Biochemist: The target is an AMP-binding enzyme from Campylobacter upsaliensis, possibly just one domain of it. The binder is an antibody Fv, numbered sequentially along each chain.

Target: ELGEIEAVLNSHEKIKNSACIFKDDKLIAFYESEEELDLKGFCKQKLPPYMIASSFVRVEKFTLNANGKIDRKILSERA

Starting Fv: VH: EVQLLESGGGLVQPGGSLRLSCAASGFTFSDYAMAWVRQAPGKGLEWVSLLSKKSILKYYADSVKGRFTISRDNSKNTLFLQMNRLRVEDTAVYFCVRDNEQLGGTFDLWGRGTLVTVSS VL: DIQMTQSPSTLSASVGDRVTMTCRASQTVDNYLAWYQQKPGKAPKLLIYQASTLHSGIPSRFSGSGSGTEFTLTISSLQPDDVATYYCQQYDDLFTFGLGTKVEIK

Modelled complex:
């Protein structure tokens, strides 16, 4: 499911990459972009309401783990 | 043909536990989010919990958070609700429901319910 | 936390009457509003979703309208089979039901 949400976010022309975190009963979407974006409406067009992040947080660049993948542990600590 | 059938209800003392099951048939269970909705005798409907298709997203009403755990086994087409530290106010008929995202995320299929009575 | 207020609590009307009931949300729910019918001793049944779309198999005398915070369910010509309690439900931010409108004949 998180991958499904990330795929929708990544289809946005101004999003380079995205990662979603589900923590403390809240869905938080981090997105890598050069600018702040209003993404709730964009996601609502493509996803059911329970898959809509409660907050969207822009990052300039994701931190990567030792395997070269987005470090979701760091994101979970920011959530 | 398409149906949900709840089981596991019964009489339990306050502080006790029960596990509800919901057997799904006639549709591809793993394609749908599932939820529990309850109705106290003579009262209205109250959403209890929702579980996404792959169990990654789990949501609970504040009234049950920390006491109830929703889960599913997609290989057995079964949804579960583990209810711990039960209170008298948890007394209700518990309905298993299907969330249909193609209808915008509404509950389009309901079971007949199973009665949970919490009483000393 | 979105609260749903239904009115009236009880509605009594004659067969053939046009019946209208309302549902008000404490904040906008856009069009993520559903209506359910529940007859005594039975599970609820979905009537209308996305505020105004009639669910498959539901008679055309049922219609829904509204958006944002105010919504209406209308039965154009009340039938004996329509004696039931009707619940609205928002599904924009998790799920909240109204307390119901009980519809009676006479």
């Amino acid at each position: 499911e998180l991958g499904e949400i990330e795929a929708v976010l990544n289809s946005h022309e101004k999003i380079k990459n995205s990662a979603c975190i589900f923590k403390d009963d809240k869905l938080i979407a981090f997105y890598e972009s050069e600018e702040e974006l209003d993404l709730k409406g964009f996601c609502k067009q493509k996803l059911p309401p329970y898959m809509i992040a409660s907050s969207f947080v822009r990052v300039e660049k994701f931190t990567l783990n030792a395997n070269g993948k987005i470090d979701r542990k760091i994101l979970s600590e920011r959530a | 043909e398409v149906q949900l059938l709840e089981s596991g209800g019964g009489l339990v003392q306050p502080g006790g536990s029960l596990r509800l099951s919901c057997a799904a048939s006639g549709f591809t269970f793993s394609d749908y989010a599932m939820a529990w909705v309850r109705q106290a005798p003579g009262k209205g409907l109250e959403w209890v919990s929702l579980l996404s298709k792959k169990s990654i997203l789990k949501y609970y009403a504040d009234s049950v958070k920390g006491r109830f755990t929703i889960s599913r086994d997609n290989s057995k087409n079964t949804l579960f609700l583990q209810m711990n530290r039960l209170r008298v106010e948890d007394t209700a008929v518990y309905f298993c429901v299907r969330d249909n995202e193609q209808l915008g995320g509404t509950f389009d299929l309901w079971g007949r319910g199973t009665l949970v009575t919490v009483s000393s | 936390d979105i609260q749903m207020t239904q009115s009236p609590s009880t509605l009594s009307a004659s067969v053939g009457d046009r019946v209208t009931m309302t549902c008000r949300a404490s904040q906008t729910v856009d069009n993520y509003l559903a209506w359910y019918q529940q007859k005594p001793g039975k599970a609820p049944k979905l009537l209308i979703y996305q505020a105004s779309t009639l669910h498959s198999g539901i008679p055309s005398r049922f219609s829904g309208s509204g958006s944002g915070t105010e919504f209406t369910l209308t039965i154009s010509s009340l039938q004996p089979d329509d004696v039931a309690t009707y619940y609205c439900q928002q599904y924009d931010d998790l799920f909240t039901f109204g307390l119901g409108t009980k519809v009676e004949i006479k």

Where is the site?

Structural biologist: It spans the target's N-terminal Glu1, Leu2 and Glu4, strand residue Phe22, helical Lys44, and the stretch from Pro48 to Met51. The structures and binding outcomes are all predictions, with no measurements behind them.

Biochemist: I'm tempted to drop light D30E from the panel. Would that mean missing a better binder?

Structural biologist: No, predicted binding is about the same. In CDR-L1, Asp and Glu both form a salt bridge with target Lys44, so the extra reach seems unnecessary. The starting design remains the incumbent.

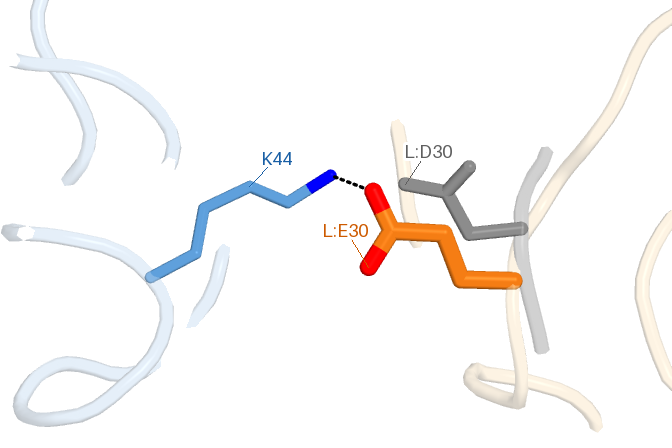
Light D30E beside target Lys44, with the old side chain gray, the new one orange and the target blue. Throughout, dashed lines are the polar contacts of just the one model drawn; only those that persist from model to model count as bonds in the text.

Biochemist: Any binding penalty from heavy L57Y with light Y32Q?

Structural biologist: Yes, a large predicted one. Heavy Leu57 in CDR-H2 normally rests against target Phe22, Tyr50 and Met51, and light Tyr32 in CDR-L1 against Lys44 and Pro49. The mutant has no reliable docked arrangement, so I can't say which mutation does the damage.

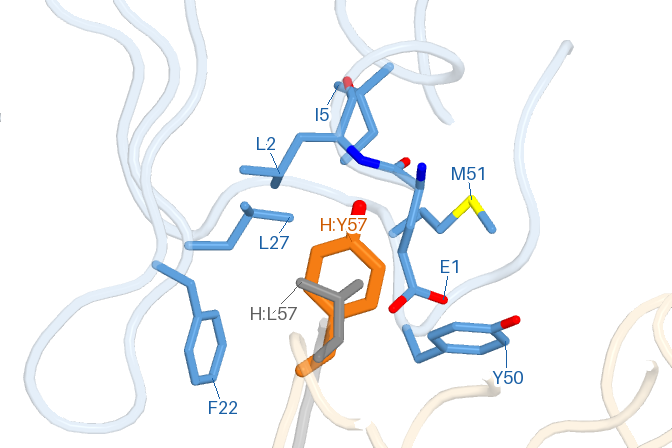
Heavy L57Y near target Phe22, Tyr50 and Met51.

Biochemist: Can I order heavy D99V without worrying about losing binding?

Structural biologist: Yes, predicted binding improves. Asp99 in CDR-H3 only grazes target Tyr50, whereas Val packs against it. A nonpolar neighbor probably suits that ring better than a carboxylate, which is costly to strip of water. Although heavy Leu57 and Tyr59 lose their packing on Tyr50, this mutant becomes the incumbent.

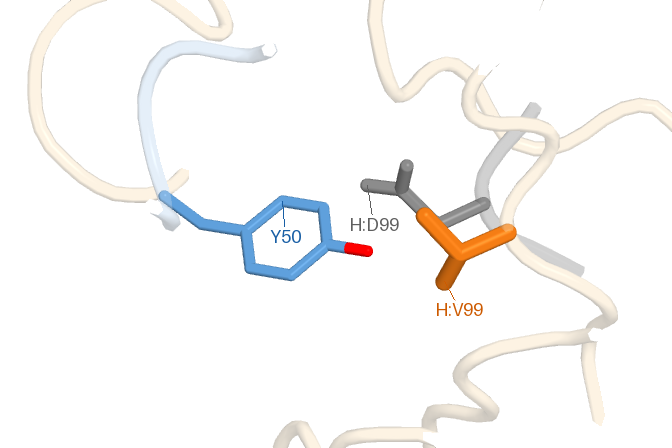
Heavy D99V beside target Tyr50.

Biochemist: How does heavy I56L with light Y32M change affinity?

Structural biologist: The prediction lowers it. In CDR-H2, heavy Leu56 keeps contact with target Glu1 and adds a backbone hydrogen bond, but loses Ile's contact with Leu2. Light Met32 keeps Pro49 but gives up Tyr's packing and backbone hydrogen bond at Lys44. Either loss could matter, and the incumbent stays.

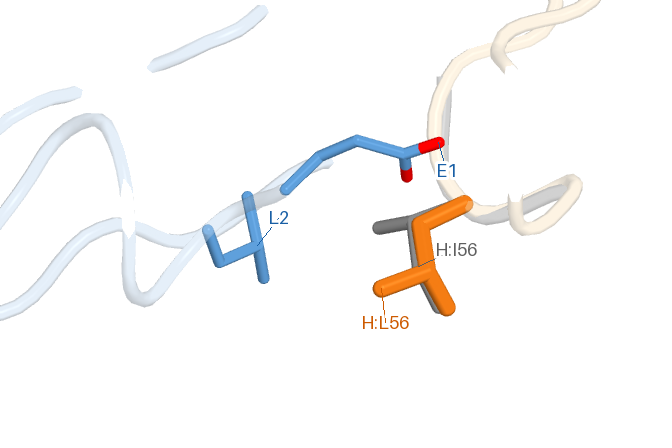
Heavy I56L beside target Glu1 and Leu2.

Biochemist: Would I miss a better binder by dropping heavy K54D with heavy E101N?

Structural biologist: Yes, keep it; it's predicted to bind better. Glu101 in CDR-H3 sits near target Glu4, like charge against like. Asn removes that repulsion, keeps Pro48, and adds packing and a hydrogen bond with Tyr50. In CDR-H2, Asp54 touches target Glu1 as Lys does and adds a hydrogen bond to its backbone, though it brings two acids together. Heavy Leu57 also regains Tyr50. I can't divide the credit, and both mutations join the incumbent.

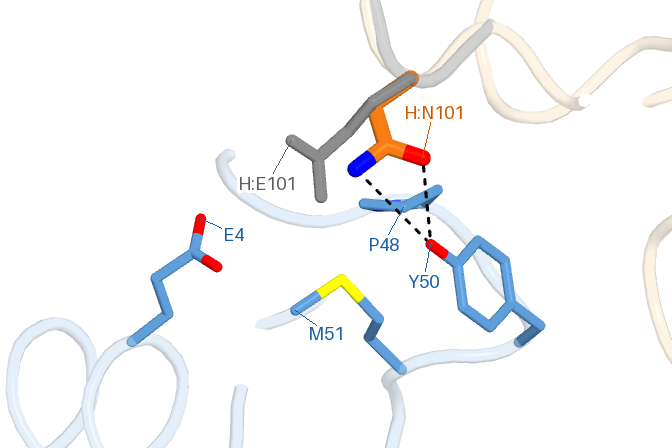
Heavy E101N among target Glu4, Pro48, Tyr50 and Met51.

Biochemist: Is there a penalty for heavy L57T with light F95L?

Structural biologist: Yes, modelled binding weakens. The smaller, more polar heavy Thr57 retains target Phe22 but loses Tyr50 and Met51, and heavy Tyr59 loses its hydrogen bond to the Tyr50 backbone. In CDR-L3, light Phe95 brushes Tyr50, while Leu makes no lasting contact. Thinner cover over this hydrophobic patch is a plausible cause, with either mutation contributing.

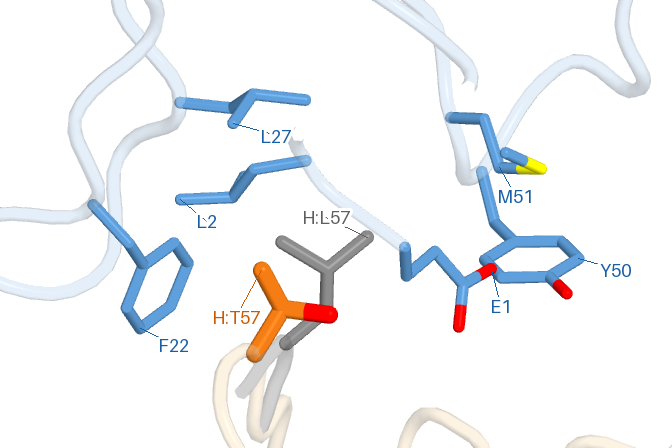
Heavy L57T near target Phe22, Tyr50 and Met51.

Biochemist: Is light F95R safe to order?

Structural biologist: No, expect binding to drop. Arg, like Phe, only skims target Tyr50, and the small contact shifts elsewhere don't explain the decline. Perhaps Phe supports the surrounding loops in a way a flexible, charged side chain can't.

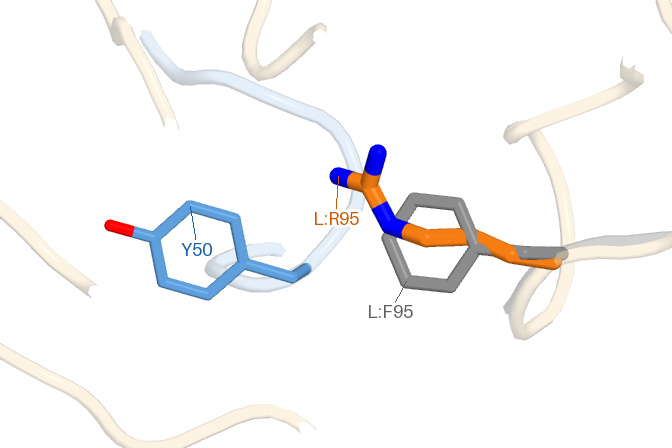
Light F95R near target Tyr50.

Biochemist: What does heavy L50F do to affinity?

Structural biologist: It lowers the computed affinity. This CDR-H2 position packs against target Tyr50 either way, but its neighbors suffer with Phe. Heavy Ala33 loses Tyr50, heavy Leu57 loses Met51, and heavy Tyr59 loses its hydrogen bond. I infer that the ring crowds a space Leu already fills.

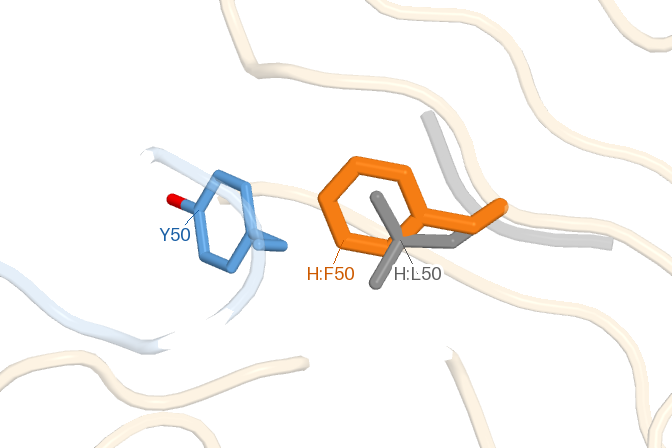
Heavy L50F beside target Tyr50.

Biochemist: I'm tempted to leave out heavy D54H. Would I be passing up a better binder?

Structural biologist: No, the models put it about level with the incumbent. His still touches and hydrogen-bonds to target Glu1, without the like-charge pairing. Since that brings no gain, a negative charge here seems neither essential nor very costly. Asp stays.

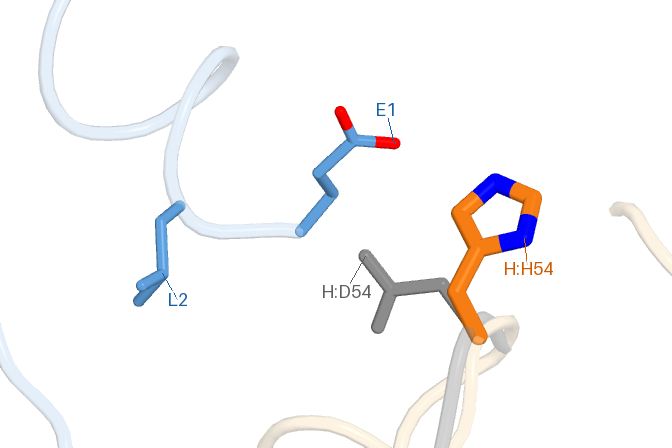
Heavy D54H beside target Glu1 and Leu2.

Biochemist: Any penalty from light Y91R?

Structural biologist: Yes, binding is predicted to fall. Tyr91 in CDR-L3 lies against target Pro49, which Arg hardly reaches. Aromatic faces pair well with proline rings, so losing that fit probably outweighs the packing heavy Tyr59 regains on Tyr50.

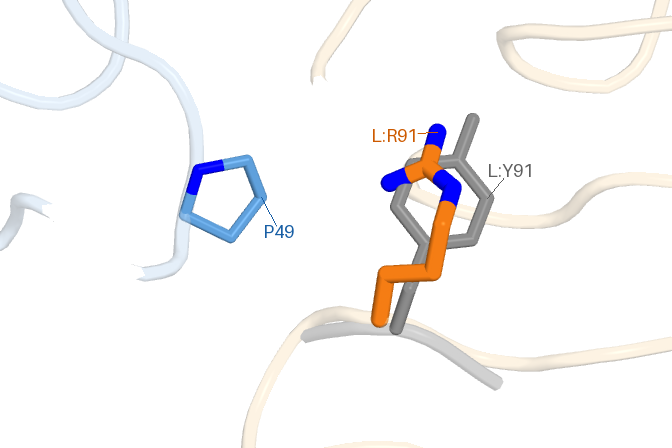
Light Y91R beside target Pro49.

Biochemist: Can I order heavy K53H with heavy N101Y and count on keeping binding?

Structural biologist: No, the prediction is weaker binding. In CDR-H2, His53 still touches target Glu1 but lacks Lys's salt bridge to Glu4. Tyr101 keeps Pro48 and reaches Met51, yet loses Asn's packing and hydrogen bond with Tyr50. Heavy Leu57 and Tyr59 lose Tyr50 contacts too. Both mutations remove polar interactions, so either could be responsible.

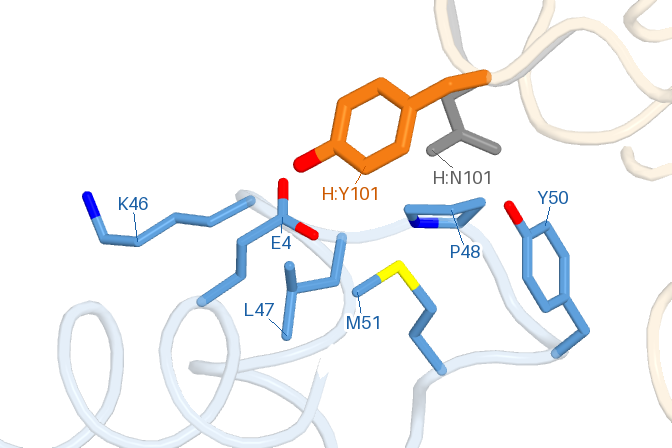
Heavy N101Y near target Glu4, Pro48, Tyr50 and Met51.

Biochemist: How does light Y32F affect affinity?

Structural biologist: It leaves predicted affinity about unchanged. Phe packs against target Lys44 and Pro49 just as Tyr does, suggesting the hydroxyl is dispensable. The ring may be what counts, although the Gln and Met versions each come with a second mutation. The incumbent keeps Tyr.

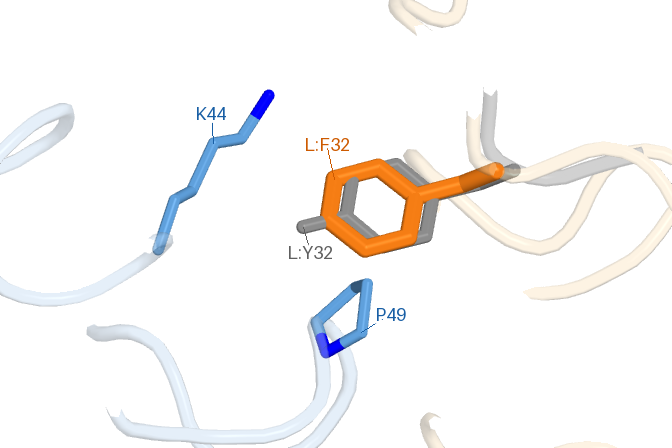
Light Y32F beside target Lys44 and Pro49.

Biochemist: If I drop heavy I56L with heavy N101L, do I miss a better binder?

Structural biologist: No, drop it; predicted binding declines sharply. Leu56 keeps target Leu2 this time. Leu101 still touches Pro48 and Tyr50 but cannot make Asn's hydrogen bond. Heavy Ala33 and Val99 lose Tyr50 and heavy Leu57 loses Met51, though heavy Tyr59 gains packing on Tyr50. Asn may help organize this cluster, but I56L appears in another weaker mutant and could share the blame.

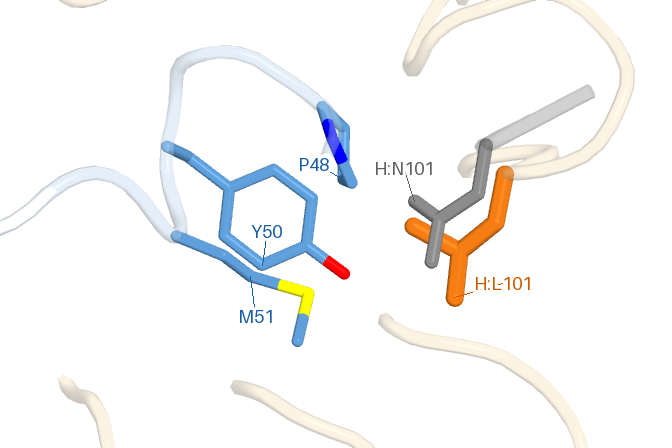
Heavy N101L beside target Pro48, Tyr50 and Met51.

Biochemist: Does heavy S52A with heavy G105Y carry a penalty?

Structural biologist: Yes, a severe one in the models. Ala52 in CDR-H2 keeps Ser's contact with target Glu1. In CDR-H3, Tyr105 packs against Pro48, which Gly scarcely meets. However, heavy Asn101 loses Pro48, and heavy Leu57 and Val99 lose Tyr50. The added bulk may displace the loop, though losing the Ser hydroxyl could also matter.

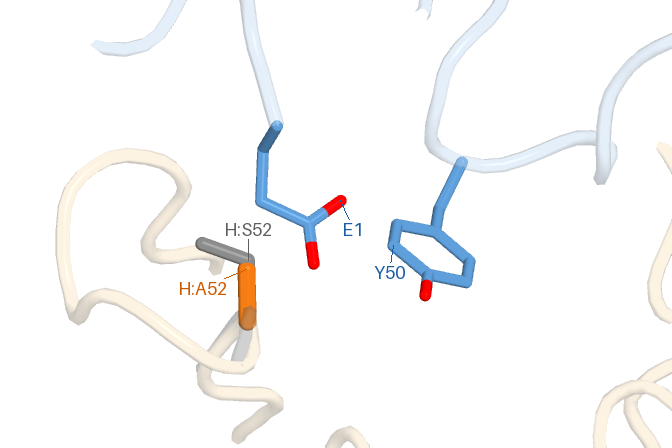
Heavy S52A with target Glu1 and Tyr50.

Biochemist: Can I order heavy Y59V without risking binding?

Structural biologist: No, it's expected to bind less well. Tyr59 in CDR-H2 packs against target Phe22 and hydrogen-bonds to the Tyr50 backbone. Val is short and has no hydroxyl, so it only grazes Phe22 and loses the bond. Heavy Leu57 also loses Met51. A salt bridge from heavy framework Lys65 to target Asp25 apparently can't compensate.

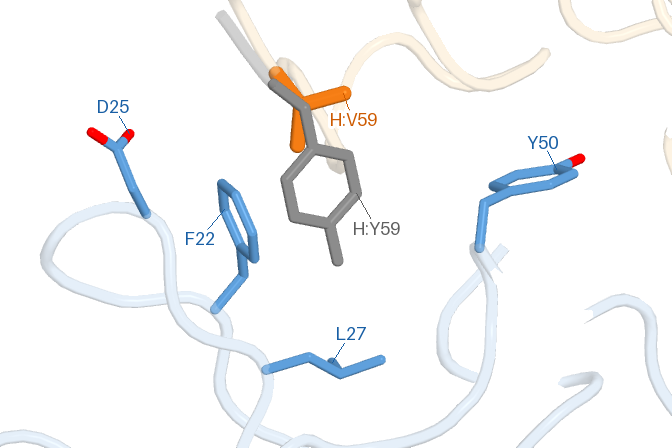
Heavy Y59V near target Phe22, Asp25 and Tyr50.

Biochemist: Which design comes out best?

Structural biologist: The one with heavy K54D, D99V and E101N and an unchanged light chain. It's predicted to bind far better than the start, with a confidently modelled interface.

Its sequence: VH: EVQLLESGGGLVQPGGSLRLSCAASGFTFSDYAMAWVRQAPGKGLEWVSLLSKDSILKYYADSVKGRFTISRDNSKNTLFLQMNRLRVEDTAVYFCVRVNNQLGGTFDLWGRGTLVTVSS VL: DIQMTQSPSTLSASVGDRVTMTCRASQTVDNYLAWYQQKPGKAPKLLIYQASTLHSGIPSRFSGSGSGTEFTLTISSLQPDDVATYYCQQYDDLFTFGLGTKVEIK

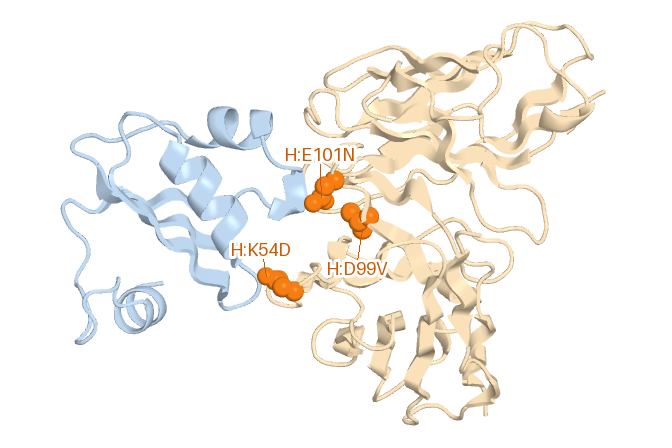
The final complex, with the target pale blue, the binder pale orange and side chains that differ from the start as orange spheres.

Biochemist: So what does this target want?

Structural biologist: The predictions favor a close, mostly nonpolar fit around target Tyr50, from heavy Ala33, Leu50, Leu57 and Val99. Hydrogen bonds complete it, from heavy Tyr59, which also covers Phe22, and heavy Asn101, which also covers Pro48. Target Pro49 suits aromatic rings: Tyr at light 91, and Tyr or Phe at light 32.

At the edges, the favored design pairs heavy Lys53 with target Glu4, heavy Ile56 with Leu2, and light Asp30 and Asp92 with Lys44. Light 30 also accepts Glu, and heavy 54 takes Asp or His.

Avoid Asp at heavy 99, Phe at heavy 50, Val at heavy 59, and Arg at light 91 or 95. Paired mutations suggest more tentatively keeping heavy 101 small, polar and uncharged, heavy 105 small, and Leu at heavy 57. A new contact is a poor bargain if it loosens the cluster around target Tyr50.